The target is a SpaA-like prealbumin fold domain-containing protein from Cytophagales, and the sequence used here may represent just one domain of it. The binding site is a patch of β-strands, bordered by loops and a short helical segment.

Target sequence: MSFANFSFTNTDRTDDQIFNTNLKLTVLDEMGNPVEGATIKLYENEEDYNASENHIKEVFKTDKRGRVTIKDLDAEKYFVNVEKGDLNNYMTGNIVGPLENAKLNKANIIIN

The starting binder, a 78-residue minibinder: QFYIDELNFGKPFSLEKQRGDYIYRLEFHKEDDDVEVDIYATDVKTGVEVEVDEVDFESEEELKEQLPDLFEKYFGLQ

Here is the predicted structure of the unmutated complex.
Amino acid sequence: MSFANFSFTNTDRTDDQIFNTNLKLTVLDEMGNPVEGATIKLYENEEDYNASENHIKEVFKTDKRGRVTIKDLDAEKYFVNVEKGDLNNYMTGNIVGPLENAKLNKANIIIN
Amino acid sequence: QFYIDELNFGKPFSLEKQRGDYIYRLEFHKEDDDVEVDIYATDVKTGVEVEVDEVDFESEEELKEQLPDLFEKYFGLQ
Repeated sequence: MSFANFSFTNTDRTDDQIFNTNLKLTVLDEMGNPVEGATIKLYENEEDYNASENHIKEVFKTDKRGRVTIKDLDAEKYFVNVEKGDLNNYMTGNIVGPLENAKLNKANIIIN
Repeated sequence: QFYIDELNFGKPFSLEKQRGDYIYRLEFHKEDDDVEVDIYATDVKTGVEVEVDEVDFESEEELKEQLPDLFEKYFGLQ
């Protein structure tokens, strides 16, 4: 496979660039298949996660490739609830991070 | 502008440009009608490349509408 790459070199100015801290989640079943339409809620702490209260941002849903990108987060640990029908992540892992600052972080969530 | 025509090859490709202390690289992927743009920044002093974002579009038409904003944001083009 060949990539067509075009490069432009222009150093007009120096920027103090600060990148957002972003998180790309991929939801898979135990067979490794991506899960479309899974519901994702993100929590800042275990207490809120256990109570199913005060999720941050909106409720997310995975796309047709089982993915969602959550933007503008902090370099913190998060608790995540993922559900699709009867499948969930209760026994397969609910902690993501701590995130690395100023990059696109990536994690897989298994539901069963 | 002519870069939009390259998307119609159906193969991934990249555009990159240095802006200040970083070289930004936009990597375009097309699956069916969807286009995913992966965004990388390379620190010119260290040579370390890090993926900093990605943006998804539901069609080439949506990409064409938003591409000027992407170019302005990462490449500084108008």

On the target, the strands present Asn22, Thr69 and Leu104 among the basic side chains of Lys24, Arg67, Lys71 and Lys106. Loops add Phe19, Arg65 and Lys103, while Asp15, Gln17 and Ile18 are helical. The binder lays its fourth strand, from Val50 to Glu54, along this surface. All structures and outcomes described here are computed rather than measured.

Round 1 tests Y22I in the binder's second strand, where Tyr22 rests against the target's Phe19. Benchmarked against the starting design, the variant ranks about equally for predicted binding. The binder repositions and Ile22 finds no lasting partner, which suggests that this aromatic contact is dispensable. The starting design remains the current lead.

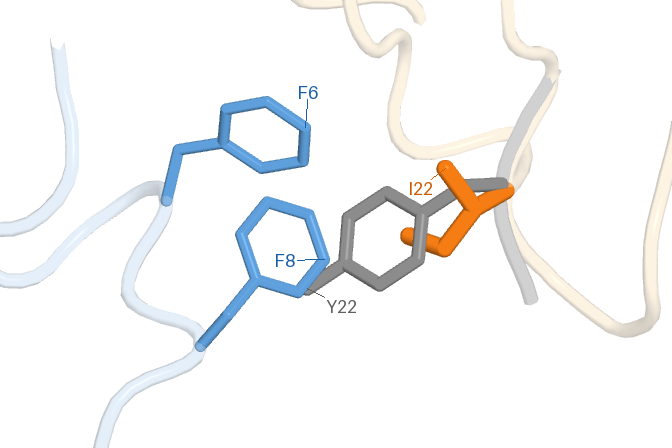
Y22I near target Phe6 and Phe8, with the old binder laid onto the new pose, the old side chain in gray, the new one in orange and target residues in blue. Only one of the repeated predictions is pictured each time, with dashes for its possible hydrogen bonds; some don't hold up in repeat predictions, and the text doesn't count them.

Round 2 combines E16F/K17F/D34Y. The binder's Glu16 and Lys17, in the first strand, have no regular partners, while Asp34 in the third forms a salt bridge with the target's Lys64. The set is predicted to be affinity-neutral and is not kept. The new phenylalanines only graze the target's Ala4, Asn5 and Phe6, and Tyr34 leans on its Arg65. Salt bridges are both gained and lost as the binder moves, perhaps cancelling out.

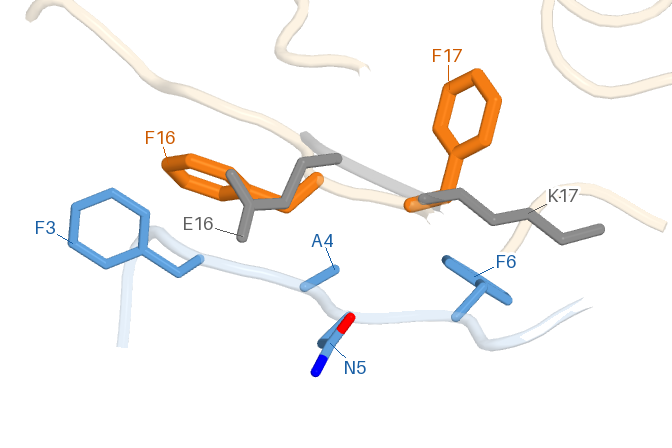
E16F/K17F beside target Phe3, Ala4, Asn5 and Phe6, with the old binder laid onto the new pose.

Round 3 makes K17H alone, at that same uncontacted first-strand lysine. With it introduced, the predicted affinity rises, and the variant becomes the current lead. The binder settles differently, but His17 does not engage the target either, so the contacts do not explain the gain.

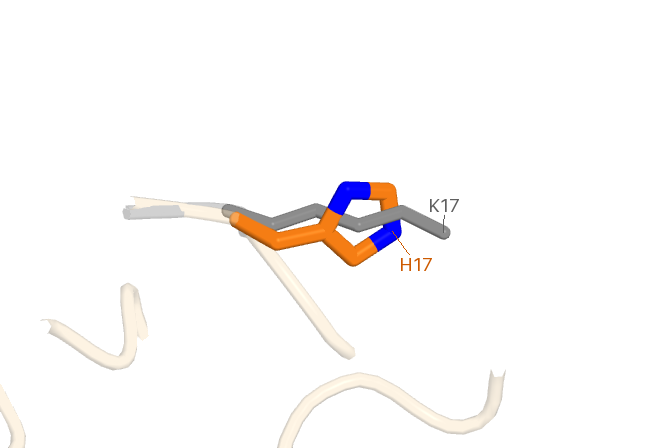
K17H, with the old binder laid onto the new pose and no target residue close enough to draw.

Round 4 introduces G20H at a loop glycine that has no consistent contact with the target. Incorporating it is expected to leave affinity essentially unaltered. His20 reaches the target's Asp15 in an adjusted pose, but this peripheral contact apparently adds little, and the glycine stays.

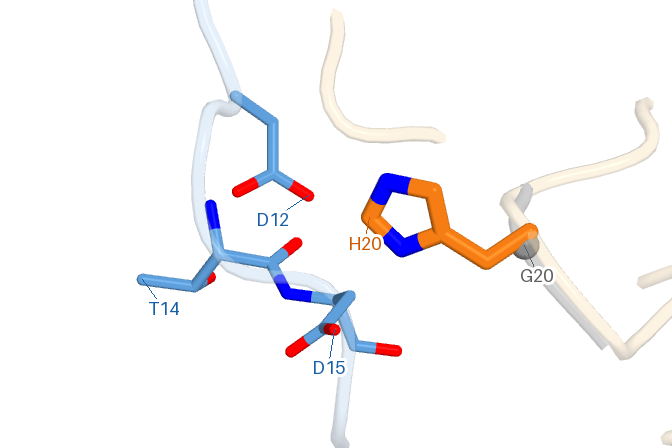
G20H with target Asp12, Thr14 and Asp15, the old binder laid onto the new pose.

Round 5 brings R19I/E36R/V50N. In the current lead, binder Arg19 is free, Glu36 in the third strand pairs with target Lys24 and Arg67, and Val50 lies against target Lys103. Modelled binding holds steady, and the set is dropped. Ile19 meets target Arg13, Asn50 only brushes Lys103, and Arg36 sits close to the two positive charges that the glutamate paired with. The binder shifts and its Glu31 and Asp32 gain bonds to target Arg65, which may offset the repulsion.

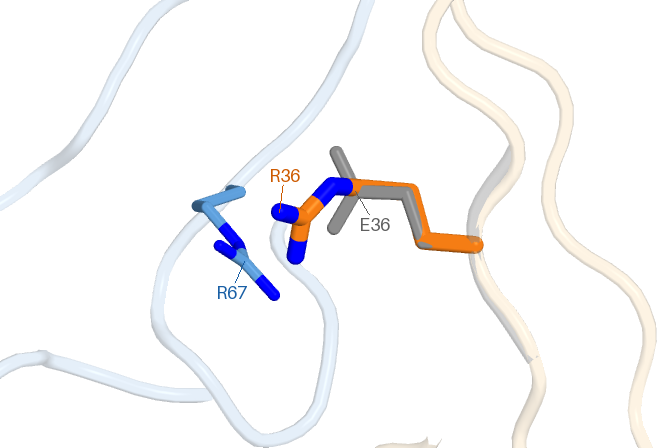
E36R and target Arg67, with the old binder laid onto the new pose.

Round 6 tries E51K in the fourth strand. Binder Glu51 shares a main-chain hydrogen bond with the target's Leu104, rests against that residue, and forms a salt bridge with the target's Lys106. Against the current lead, the variant likely loses on binding by a wide margin. The complex can no longer be modelled reliably, plausibly because an attraction to Lys106 has become a repulsion. Glu51 is retained.

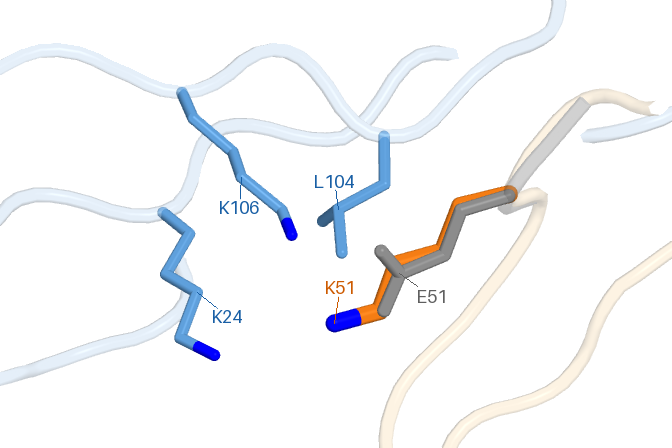
E51K with target Lys24, Leu104 and Lys106, the variant laid onto the earlier design's pose.

Round 7 tests E36A/V50M/V52A. Binder Glu36 and Val50 have the partners they had in round 5, and Val52 touches target Phe19 while hydrogen bonding through its backbone to target Asn22. The variant ranks lower for predicted binding and is discarded. In the shifted complex, Ala36 contacts nothing, Met50 turns to Phe19, and Ala52 still touches that ring but loses the Asn22 bond. Lost charge pairing and a smaller side chain at 52 could both contribute, though their effects cannot be separated.

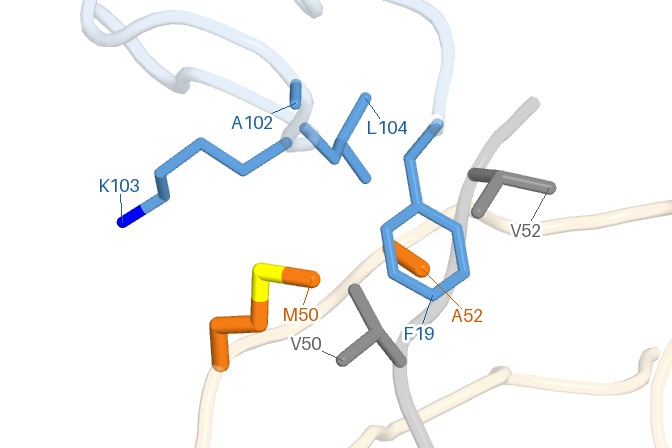
V52A and V50M among target Phe19, Ala102, Lys103 and Leu104.

Round 8 makes E51Y, replacing the glutamate that holds the target's Leu104 and Lys106. This is predicted to be an affinity-reducing change, and it is not adopted. Tyr51 spreads across target Asn20, Asn22, Ala102, Lys103 and Leu104, and hydrogen bonds to Asn22. However, the main-chain pairing and salt bridge are gone, and binder Tyr24 and Ala41 leave target Phe19. The broader footprint seems a poor trade for the original strand alignment.

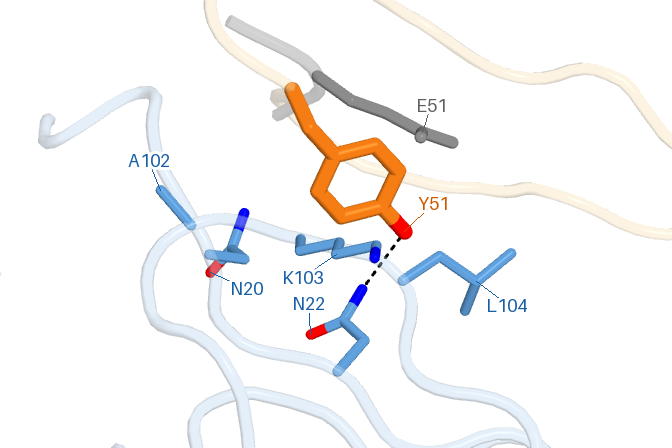
E51Y with target Asn20, Asn22, Ala102, Lys103 and Leu104, the old binder laid onto the new pose.

Round 9 puts E51P at the same position, opposite target Leu104 and Lys106. With proline introduced, the computed affinity falls, so the current lead stands. Although the binder moves, Pro51 preserves both the main-chain bond and the packing with Leu104. The missing Lys106 salt bridge is therefore a likely cause, although proline may also strain the strand.

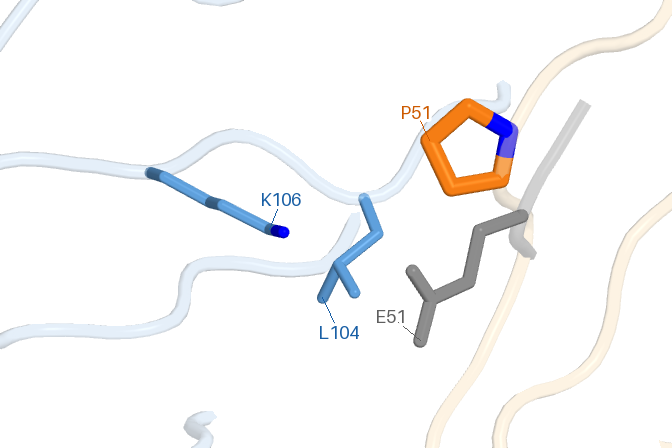
E51P next to target Leu104 and Lys106.

Round 10 lengthens a fourth-strand acid with D53E. Binder Asp53 hydrogen bonds to target Asn22 and pairs with target Lys71. Incorporating the substitution should not appreciably alter the predicted affinity, and it is left out. Glu53 keeps the Lys71 bridge but gives up Asn22, and neighbouring polar contacts reshuffle as the binder adjusts. The charge may matter more here than the exact reach.

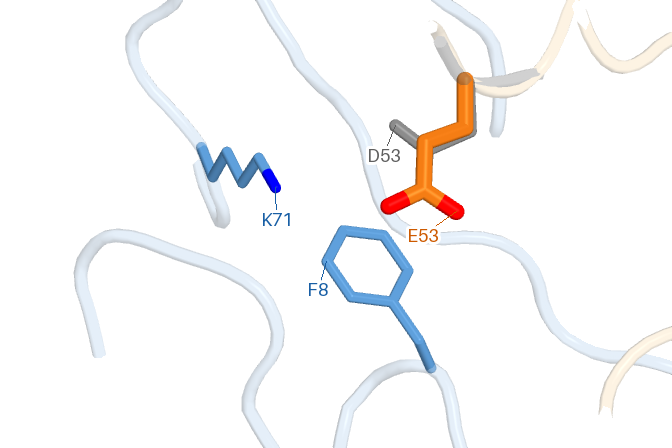
D53E with target Phe8 and Lys71, the old binder laid onto the new pose.

Round 11 tests E54R. Binder Glu54 lies against target Lys24 and Leu104, forms a salt bridge with that lysine, and hydrogen bonds to target Thr69 and, through backbone, Lys71. Modelled binding declines sharply, and the substitution is rejected. No trustworthy binding arrangement emerges, probably because arginine dismantles this network and brings positive charge into an already basic patch.

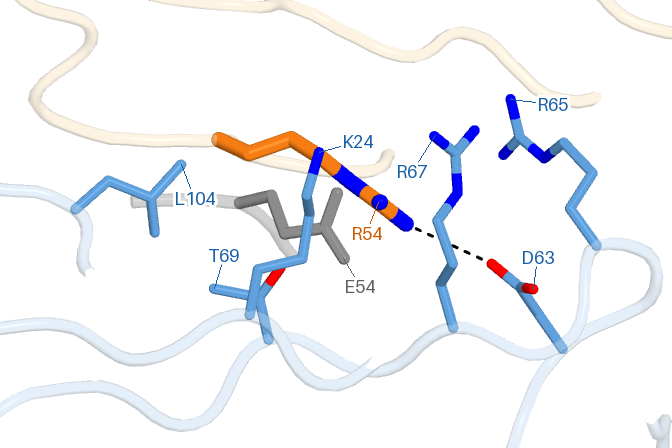
E54R amid target Lys24, Asp63, Arg65, Arg67, Thr69 and Leu104.

Round 12 introduces V48K earlier in the fourth strand, where the valine has no stable partner on the target. Against the current lead, it likely ties on binding, and it is not kept. Lys48 also stays clear, though binder Asp32 picks up target Arg65 as the complex rearranges. Positive charge seems tolerable on this strand where it does not face the target.

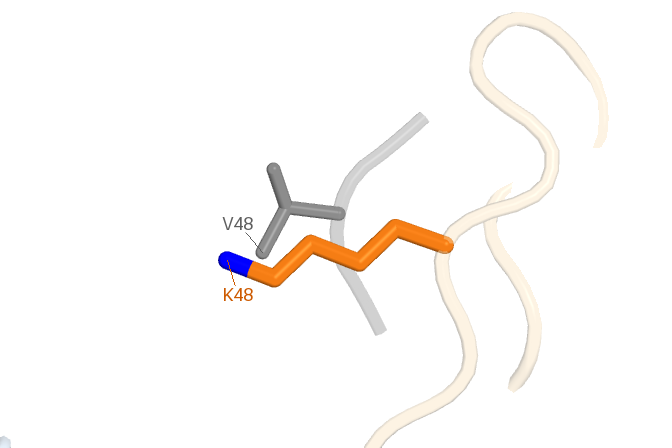
V48K, with no target residue near enough to be drawn.

Round 13 makes D5E in a loop near the binder's N terminus, where Asp5 makes no persistent contact. The variant ranks higher for predicted binding and becomes the current lead, carrying K17H with it. Glu5 itself only skims target Phe3, but the two N termini come together: binder Phe2 pairs its backbone with target Phe6, while binder Gln1 and Tyr3 meet target Ser7 and Ser2. The benefit may thus be indirect.

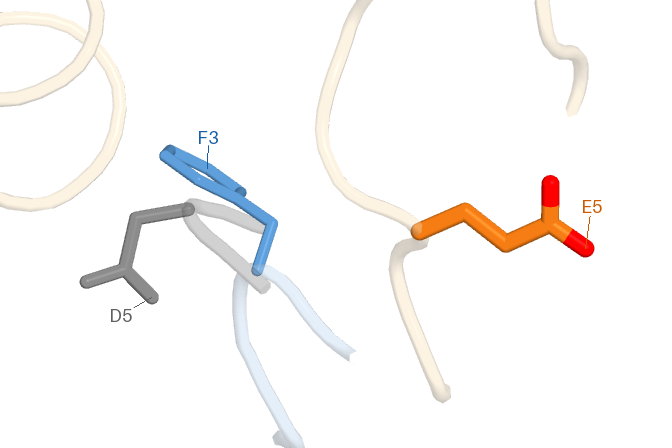
D5E and target Phe3, with the old binder laid onto the new pose.

Round 14 tries G76N in the binder's C-terminal loop, where the glycine lightly contacts target Asn10 and Asp12. The model treats it as an affinity-reducing change, so Gly76 stays. Asn76 forms hydrogen bonds with target Thr11, yet binder Phe2 and Ile4 lose their backbone pairing with target Phe6 and Phe3. The new bonds may come at the expense of that N-terminal arrangement.

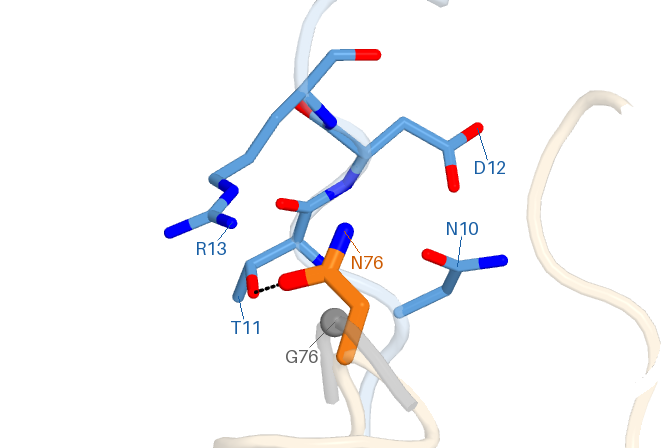
G76N alongside target Asn10, Thr11, Asp12 and Arg13.

Round 15 tests R19K in the first strand, where binder Arg19 now forms a salt bridge with target Asp12. With lysine introduced, the predicted affinity holds steady, and the current lead is unchanged. Lys19 only just reaches target Gln17, and several N-terminal contacts dissolve as the binder moves. Neither they nor the Asp12 bridge appear essential, which tempers the explanations for the previous two rounds.

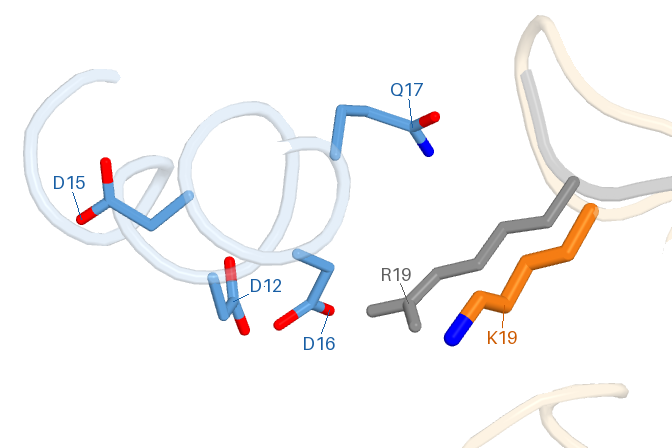
R19K near target Asp12, Asp15, Asp16 and Gln17.

Round 16 combines D32G/V50T/L63A. The binder's loop residue Asp32 pairs with target Arg65, Val50 rests on target Lys103, and Leu63 in the helix makes no sustained contact. Incorporating the set is expected to reduce affinity, and it is not carried forward. Thr50 keeps Lys103, but Gly32 gives up the salt bridge, Ala63 remains uninvolved, and N-terminal contacts again disappear. The lost charge or weaker support within the binder could be responsible.

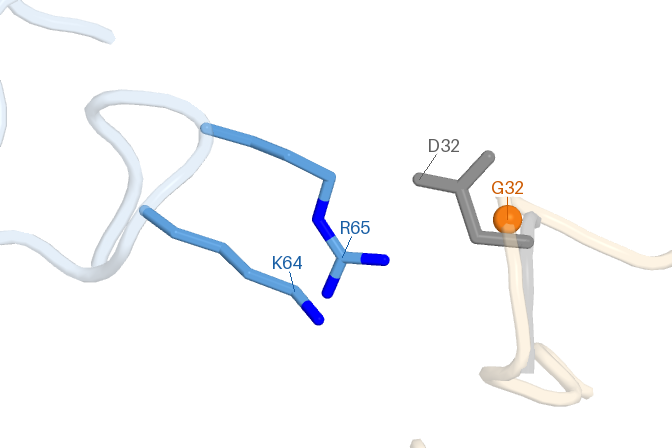
D32G with target Lys64 and Arg65.

Round 17 introduces E51R, at the glutamate that still engages target Leu104 and Lys106. Predicted binding declines steeply, and Glu51 is again retained. As with lysine, no credible complex is obtained. Both cations fare worse than tyrosine or proline did, suggesting that repulsion from Lys106 adds to the cost of losing the salt bridge.

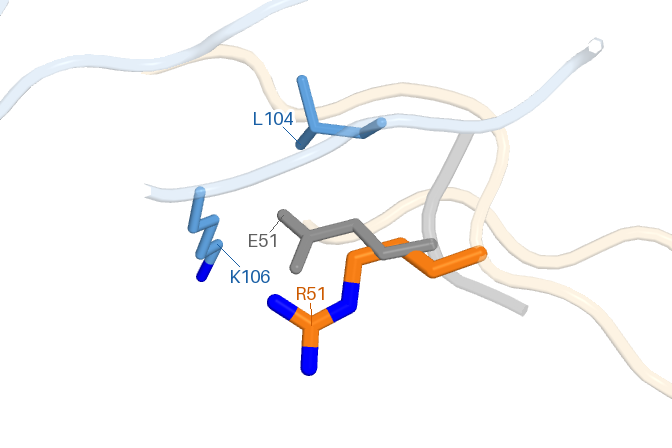
E51R beside target Leu104 and Lys106.

Round 18 brings Y24I/V52I/D56N. Binder Tyr24, in the second strand, and Val52 both touch target Phe19, Val52 also has its backbone bond to target Asn22, and Asp56 sits near the like charge of target Asp63. Against the current lead, the variant likely wins on binding, and it takes over. Ile24 contacts target Ile18, while Ile52 spans Ile18 and Phe19 and keeps the Asn22 bond. Binder Arg19 and Tyr74 also close around Ile18, although some N-terminal contacts go, and Asn56 has no regular partner. Better hydrophobic burial and relief of repulsion are both plausible, but no substitution can be credited alone.

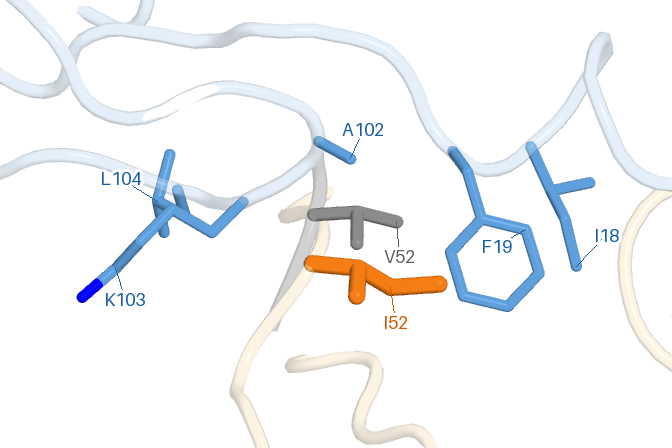
V52I with target Ile18, Phe19, Ala102, Lys103 and Leu104.

Round 19 tests V50D/E51V/I52T along the fourth strand, where these binder residues hold, in turn, the target's Lys103, its Leu104 and Lys106, and its Ile18, Phe19 and Asn22. The variant ranks far lower for predicted binding and is discarded. Asp50 gains a salt bridge to Lys103 and the backbone bonds survive, but Val51 cannot pair with Lys106, Thr52 lets go of Ile18, and binder Asp32 loses target Arg65 as the complex shifts. The new bridge apparently cannot replace the lost charge pairing and hydrophobic cover.

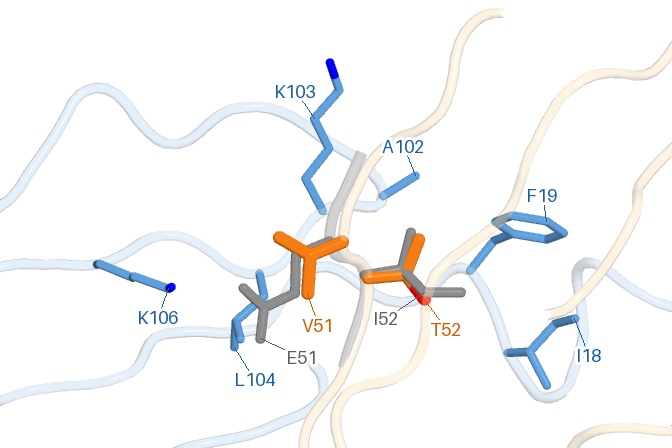
I52T and E51V with target Ile18, Phe19, Ala102, Lys103, Leu104 and Lys106.

The best design overall is the one from round 18, carrying D5E/K17H/Y24I/V52I/D56N. Its interface is modelled with confidence, and it is predicted to bind far better than the starting design.

Final sequence: QFYIEELNFGKPFSLEHQRGDYIIRLEFHKEDDDVEVDIYATDVKTGVEVEIDEVNFESEEELKEQLPDLFEKYFGLQ

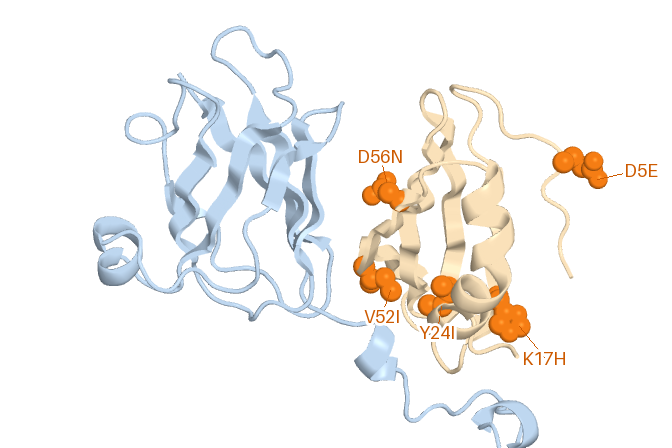
The whole final complex, with the target in pale blue, the binder in pale orange and the side chains that differ from the start as orange spheres.

For this target, the predictions favor an acidic binder strand laid along the basic surface. The clearest preference is for glutamate at binder position 51, pairing its backbone with target Leu104 and its side chain with Lys106. Glutamate is also favored at 54, facing target Lys24, while either acid serves at 53, opposite target Lys71. Binder Glu31, Asp32 and Glu36 extend the charge matching to target Arg65 and Arg67, though the evidence for them is weaker, and reversing the charge at 36 is tolerated in one combination.

Beside this polar surface, the predictions favor hydrophobic cover for the target's Ile18 and Phe19. Binder Ile24 and Ile52 supply it, helped by Tyr22, Ala41 and Tyr74, while Arg19 adds polar contacts to target Thr14 and Asp15 and Val50 rests against target Lys103. Above all, the predictions argue against positive charge at binder positions 51 and 54. They also disfavor neutral replacements at 51, combinations that put a smaller or polar residue at 52, and new contacts bought by disturbing the fourth strand's pairing with the target.